Reshaping a nanobody against ribosomal protein uL29

A helical surface that mixes charged side chains with exposed leucine, methionine and alanine poses a chemical problem: a binder must cover the greasy patches while offering partners to the polar groups it takes out of water. The target here, large ribosomal subunit protein uL29 from Terrabacteria group bacterium ANGP1, presented such a surface. All structures and binding outcomes below were predicted by computer, and none came from an experiment.

Target sequence: MSAGDLRELGMSDLAKRLEEAREELFNLRLQRASGKLLNPARVVLVRRTVARLLTVLRERAAGTAEPAGGRP

Starting nanobody: QVQLVETGGGLVQAGGSLRLSCAASGNISSLSMTGWFRQAPGKQRELVAAITSRGIPLYADSVKGRFTISRDNTKGSVYLQMNSLKPEDTAVYYCAAIGSSNRGYEWDYWGRGTQVTVSS

Folding the sequences together gives this model.
Amino acid sequence: MSAGDLRELGMSDLAKRLEEAREELFNLRLQRASGKLLNPARVVLVRRTVARLLTVLRERAAGTAEPAGGRP
Amino acid sequence: QVQLVETGGGLVQAGGSLRLSCAASGNISSLSMTGWFRQAPGKQRELVAAITSRGIPLYADSVKGRFTISRDNTKGSVYLQMNSLKPEDTAVYYCAAIGSSNRGYEWDYWGRGTQVTVSS
């Protein structure tokens, strides 16, 4: 998922993507612990995706309360 | 349709604690996030905390470490535990929720709010 793609998602979609990435990260960590992890670089990528999704979602959600002239 | 009702507001001394509850009724299985906003007199409404349907929390920087959002999976209720309260936390606190089809900035459902007053 590219940064440009995240900007196009609404809050519900961002929340869903965050939940999916968190689940993937959990599963990758289980695979590593059991010696079954096939792609260690994937852990790094998914961890960064989780962090990015959290940042974007928090900013998007806060934006509904932020600008004096840009409120809904 | 979803209705949200806040409880647990009140008057508390600085340094004290309060727990806010948001009870949701209606088609609550369609919600993807529930959260808390607050609005102090003369200020814009701001996000305090939100939690996804699977329990992933997010917080405004001003409350991180002091407030904890949680959900009761059995009832679908959402709670905001507010510790180490400061006079700056004085505001009306609103519960809000987002439906699974939400595609924009707007939160779909809003409660009527509950007053929290923190005296110095």

Numbering runs sequentially along each chain, not by an antibody scheme, and residues belong to the nanobody unless marked as the target's.

In the starting model, T52, S53 and R54 of CDR2 hydrogen-bonded to target E19, and I56 lay against target L18, E19 and R22. M33 of CDR1 joined L58 on target L57. In CDR3, R103 paired with target D13, Y105 leaned on target R60, and W107 covered target M11, A61 and T64. Each step altered the best design so far and was compared with it.

Step 1 combined S53K, R54Y, Y105S and W107Y and was predicted to diminish binding. No reliable pose emerged. The substitutions removed the charge that had paired with target E23 and shrank two aromatic side chains at the interface, but their effects could not be separated.

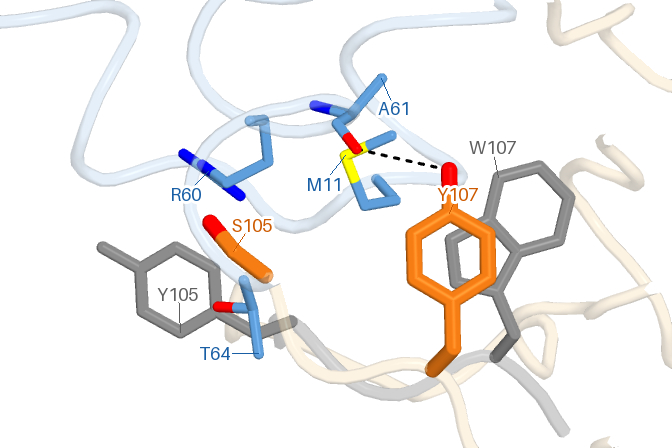
Y105S and W107Y near target M11, R60, A61 and T64, with old side chains gray, new ones orange and target residues blue. Here and below, any dashes link polar atoms that lie close in one sampled model; the text counts only contacts that most of the models share.

In step 2, E106S left predicted binding about the same and was not kept. Glutamate had only grazed target M11, and serine stayed similarly peripheral. Neighboring W107 gained a hydrogen bond to target T64, without evident benefit.

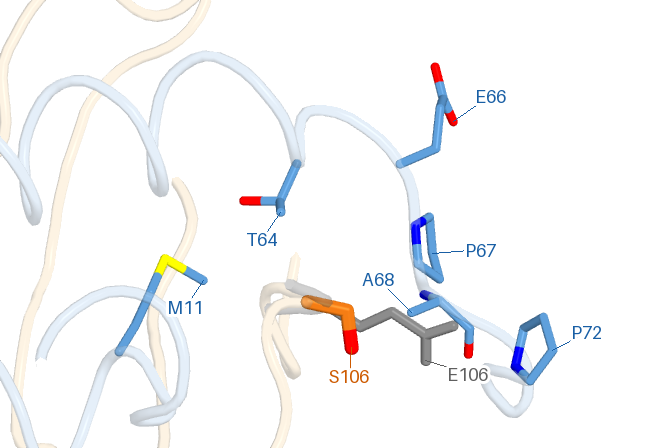
E106S near target M11, T64, P67 and A68.

P57L, Y59S, N102D and R103S, in step 3, were predicted to diminish binding greatly. The variant could not be placed with confidence. Of the old residues, only R103 had made a substantial contact, its salt bridge to target D13. Removing that charge while adding an aspartate next door may have suited this acidic spot poorly.

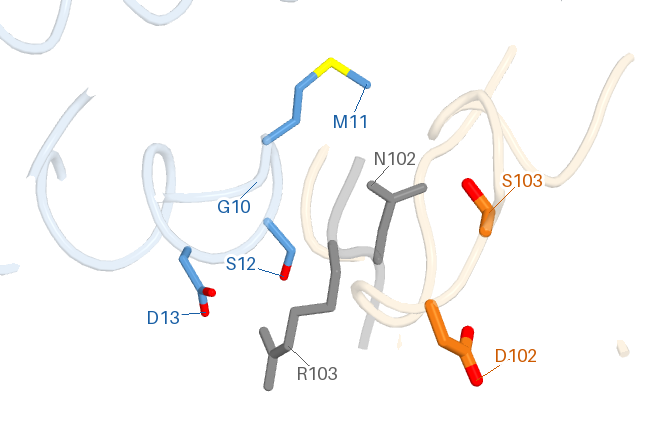
N102D and R103S, laid onto the earlier pose, near target S12 and D13.

Step 4 tried Y105N alone, which was predicted to boost binding. Tyrosine had simply rested against target R60. Asparagine kept that packing and added a hydrogen bond to the arginine, plus a backbone hydrogen bond with target T64. Its compact amide probably made a better partner for these polar groups. W107 also bonded to target T64, though that had not sufficed in step 2. Y105N was carried forward.

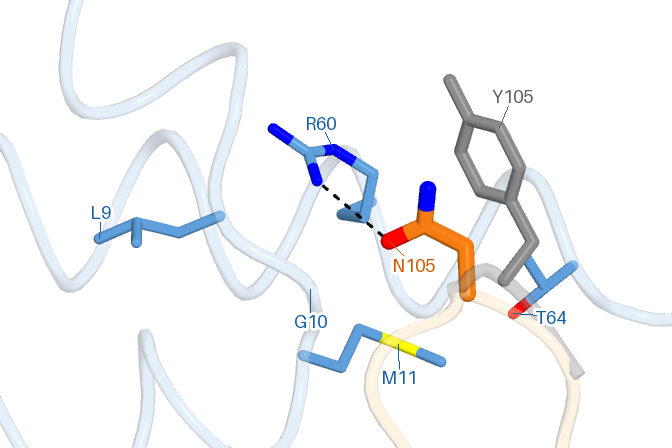
Y105N near target M11, R60 and T64.

With I56N, I98Y, G99M and W107F, step 5 sharply diminished predicted binding. There was no dependable pose to inspect. Asparagine put a polar group where I56 had packed along the target helix, and phenylalanine lacked the ring NH that tryptophan could offer target T64. Either change, or the added bulk at 98 and 99, could have contributed.

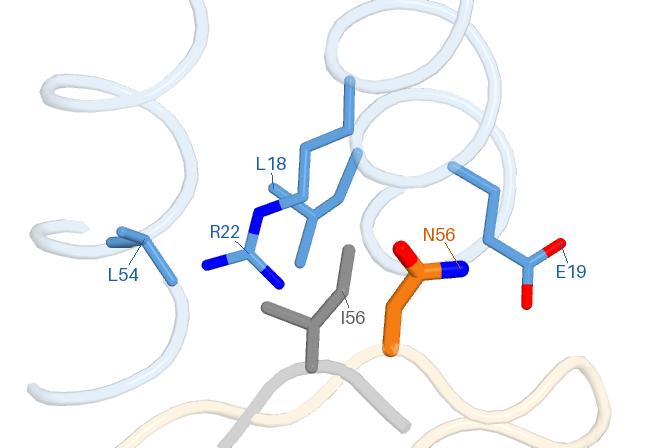
I56N near target L18, E19, R22 and L54.

Step 6 brought S32V, T52H, N102Y and G104F, and predicted binding was greatly diminished. The new arrangement was uncertain. Beforehand, S32 had hydrogen-bonded to target S12, T52 to target E19, and the G104 backbone to that of target M11. Larger side chains may have crowded these close approaches.

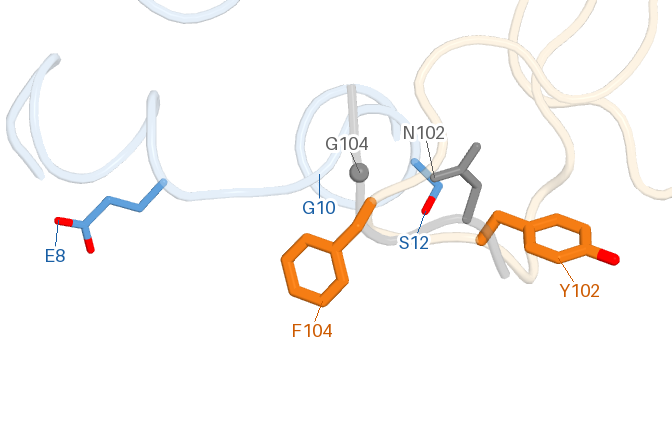
G104F and N102Y near target E8, G10 and S12.

The substitutions of step 7, R54N, P57Y, Y59L and E106R, were predicted to diminish binding. Position 54 lost its backbone hydrogen bond with target E19, and T52 let go of the same glutamate. The bond from S32 to target S12 and the packing of position 106 against target A68 also disappeared. New backbone bonds, from L59 to target R58 and N102 to target S12, apparently did not compensate.

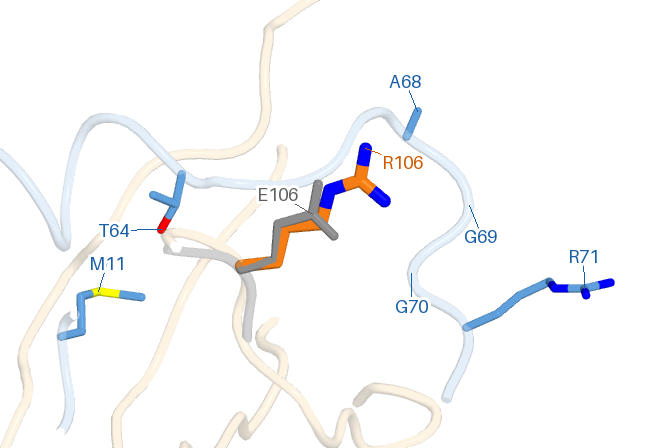
E106R near target M11, T64 and A68.

Step 8 combined R54K, P57A, I98V and G99S and was predicted to boost binding. Lysine preserved the positive charge and the contacts with target E19, adding a backbone hydrogen bond with target R22. V98 touched target M11 more lightly than isoleucine had, while A57 and S99 made little or no contact. The new bond may have helped, but no substitution could be credited alone. All four were kept.

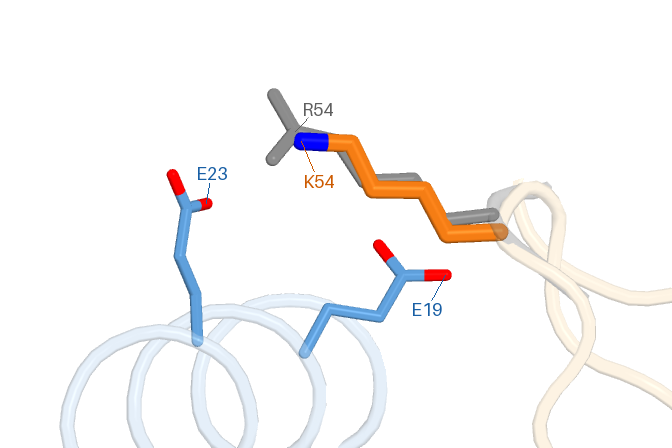
R54K near target E19 and E23.

In step 9, I28T, K54R, L58I and N105W diminished predicted binding by a wide margin. Tryptophan still lay against target R60 but gave up asparagine's hydrogen bonds to it and to the backbone of target M11. I58 no longer packed against target R58, and R54 traded the bond with target R22 for a salt bridge to target E23. Position 28 stayed off the interface. The result was consistent with a preference for an amide at 105.

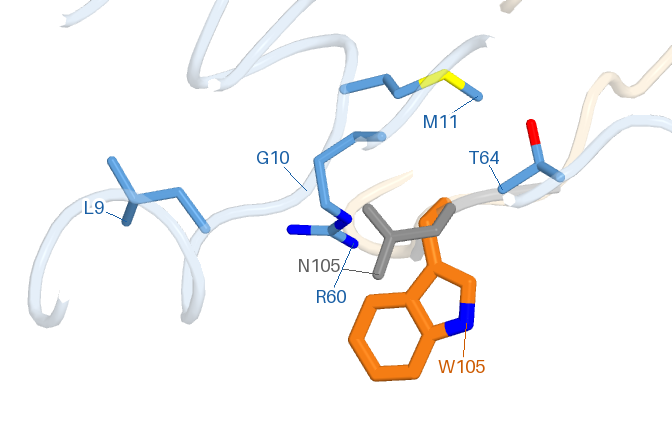
N105W near target M11, R60 and T64.

Y59W, V98L, S100F and R103Q followed in step 10 and were predicted to diminish binding. L98 packed against target M11 and S12, F100 retained its backbone bond, and W59 remained marginal. Neutral glutamine, however, lost the salt bridge to target D13, and S32 stopped packing against target S12. Those losses plausibly outweighed the added hydrophobic contact.

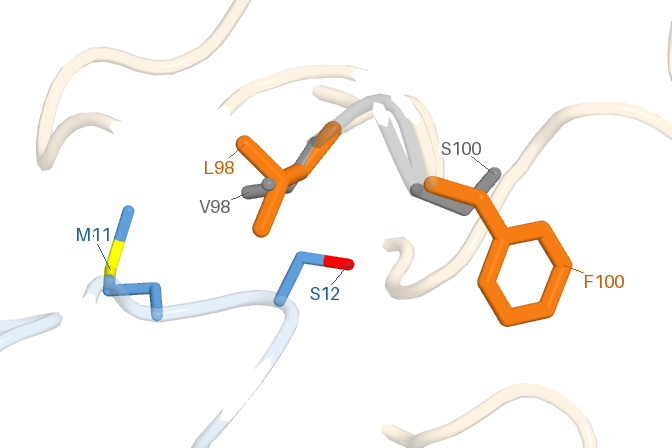
V98L and S100F near target M11 and S12.

Step 11 introduced L58V, S100G, R103K and G104D, which were predicted to diminish binding severely. K103 kept the salt bridge and G100 the backbone bond, pointing suspicion elsewhere. The shorter V58 lost its packing against target L57, and D104 lost the backbone pairing with target M11. Glycine can adopt conformations that other residues resist, which may have made that pairing possible.

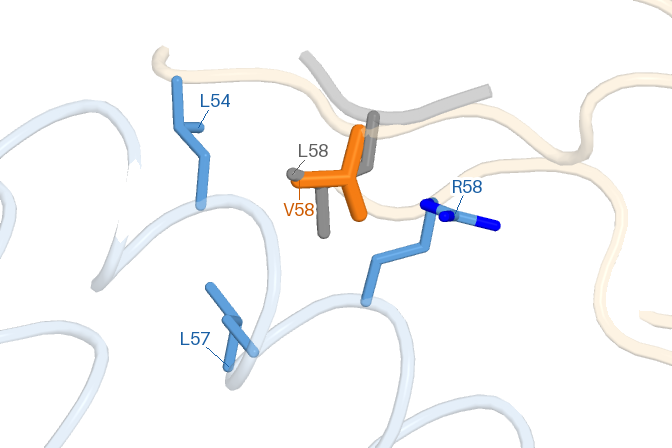
L58V near target L54, L57 and R58.

For S32G, L58R, R103N and G104N, in step 12, the prediction was greatly diminished binding. No trustworthy pose was found. The set placed a charge where leucine had met target L57, removed the charged partner of target D13 and again replaced G104, so several causes were plausible.

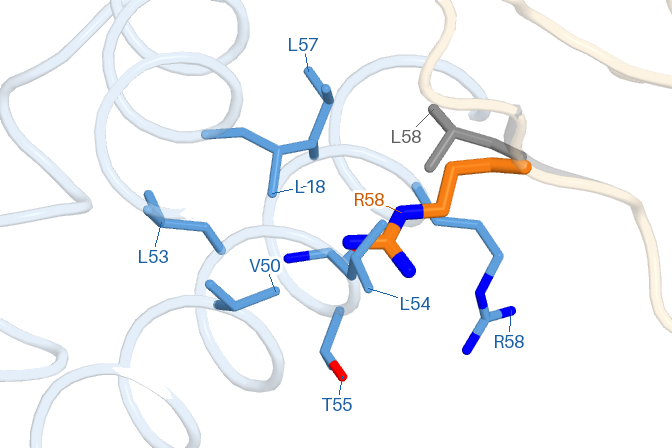
L58R, laid onto the earlier pose, near target L54, L57 and R58.

S32A, M33L, S53F and E106S, in step 13, were predicted to boost binding. A32 still packed against target S12 without serine's hydrogen bond, and L33 held target L57 while releasing target M11. F53 kept only the backbone bond with target E19, and S106 stayed peripheral. Elsewhere, T52 gained packing against target A15 and N102 a backbone bond with target S12. Since the substituted residues mostly shed contacts, the gain had no clear explanation. This became the best design so far.

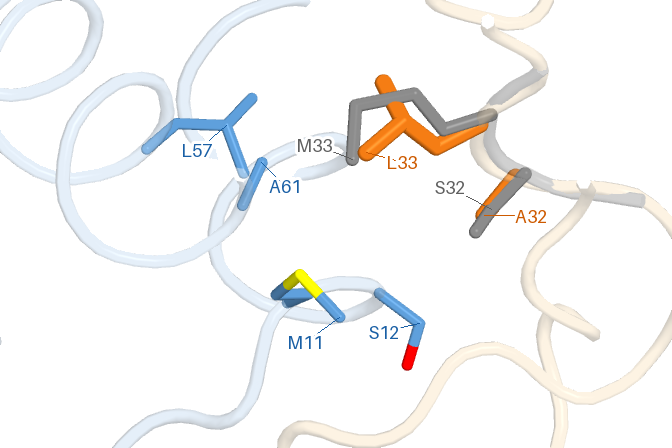
M33L and S32A near target M11, S12, L57 and A61.

Step 14 tested K54V alone, and predicted binding diminished. Valine retained the contacts with target E19 but lost the backbone bond with target R22 and the salt bridge that lysine by then made with target E23. T52 also slipped off target A15. A long, positive side chain probably suited this acidic stretch of helix better than a short, branched one.

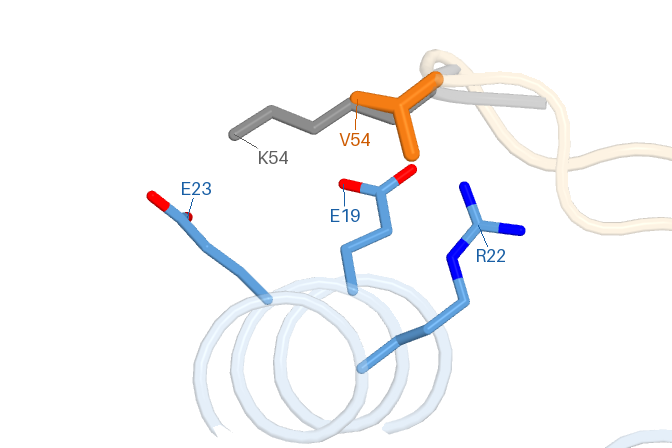
K54V near target E19, R22 and E23.

Together, L33M, R103K, N105G and S106I were predicted to diminish binding in step 15. Glycine lost the hydrogen bonds that N105 had made with target M11, R60 and T64, and this time K103 only brushed target D13. K54 and W107 also lost polar contacts, while I106 hardly engaged. Renewed packing of M33 and V98 against target M11 seemingly could not make up the difference.

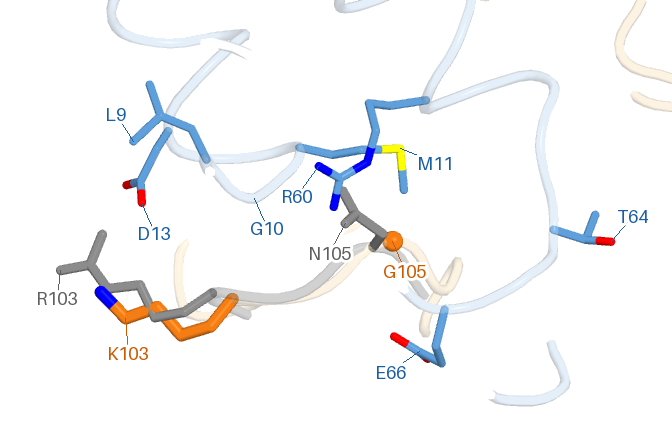
N105G and R103K near target M11, D13, R60 and T64.

Step 16 made the substitutions L33H, F53N, I56K and S106A, which diminished predicted binding steeply. The nanobody adopted a different pose, with H33 against target L30 and S34, K56 against target A33, and no lasting contact from N53 or A106. Making three hydrophobic side chains polar may have undermined the original fit.

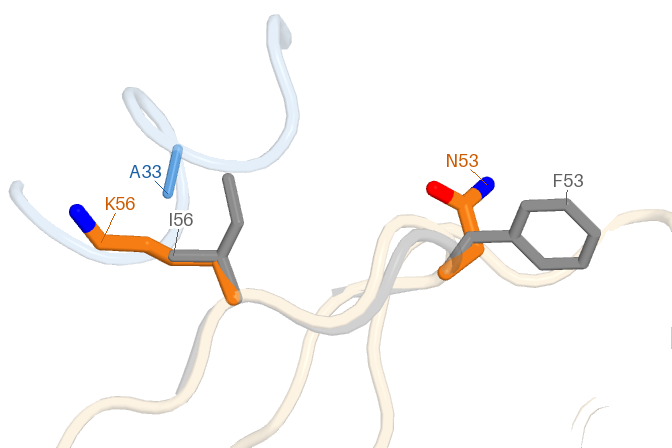
I56K and F53N near target A33, with the old binder laid onto the new pose.

Y59Q, in step 17, made no appreciable difference to predicted binding and was set aside. Glutamine, like tyrosine, merely skimmed target R58, suggesting that the aromatic ring contributed little.

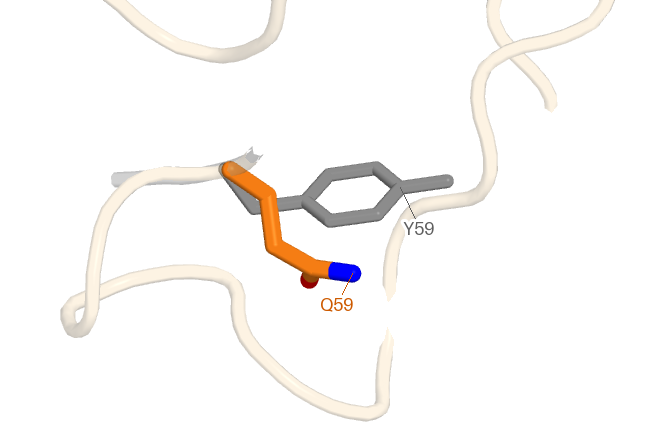
Y59Q, with no target residue close enough to draw.

Step 18 tried Y59N, which also left predicted binding essentially unchanged and was not kept. Contact with target R58 stayed faint. Both this variant and Y59Q lost the salt bridge from K54 to target E23 at no evident cost, so that bridge alone probably did not explain the K54V result.

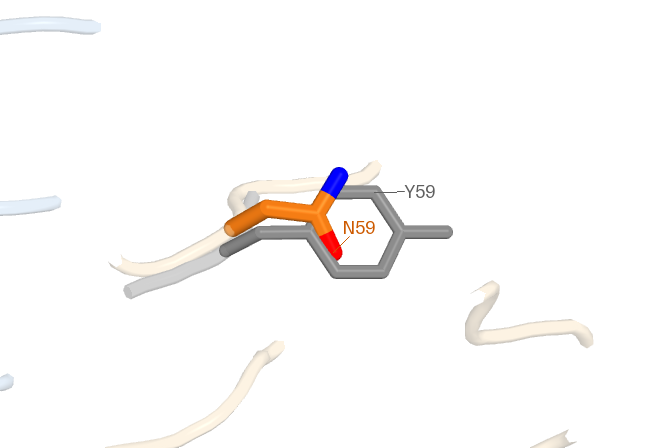
Y59N, with no target residue near enough to show.

The best design overall came from step 13 and carried S32A, M33L, S53F, R54K, P57A, I98V, G99S, Y105N and E106S. Together these were predicted to boost binding greatly over the start, and the interface was modelled with confidence.

Final nanobody: QVQLVETGGGLVQAGGSLRLSCAASGNISSLALTGWFRQAPGKQRELVAAITFKGIALYADSVKGRFTISRDNTKGSVYLQMNSLKPEDTAVYYCAAVSSSNRGNSWDYWGRGTQVTVSS

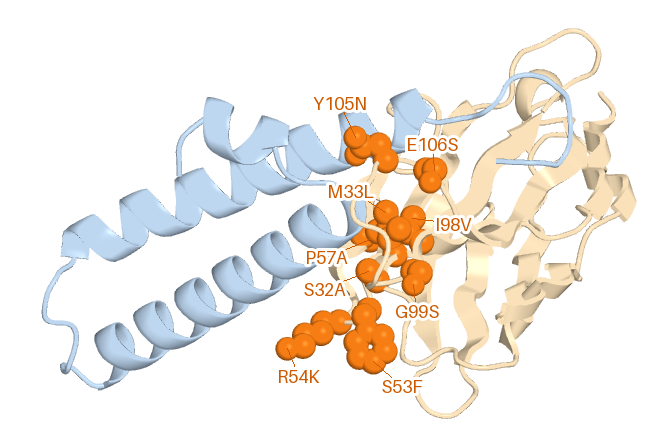
The final complex, with the target pale blue, the binder pale orange and side chains that differ from the start as orange spheres.

For this target, the predictions favored hydrophobic packing along the helices, bordered by well-placed polar groups. L33 and L58 covered target L57, I56 lay across target L18, E19 and R22, and W107 spanned target M11, A61 and T64. Framework residues F37, L47 and W110 extended the packing toward the target's C-terminus. Around target E19, the favored design had hydrogen-bonding T52 and a long, positive residue at 54. In CDR3, it had arginine at 103 for target D13, glycine at 104 against the backbone of target M11, and asparagine at 105 for target R60 and T64.

Single substitutions supported the preferences at 54 and 105 and suggested some freedom at 59 and 106, while the other preferences were inferred from contacts and grouped changes. On that evidence, the predictions argued against polar or charged residues at 33, 56 and 58, a neutral residue at 103, any side chain at 104, and giving up the amide at 105.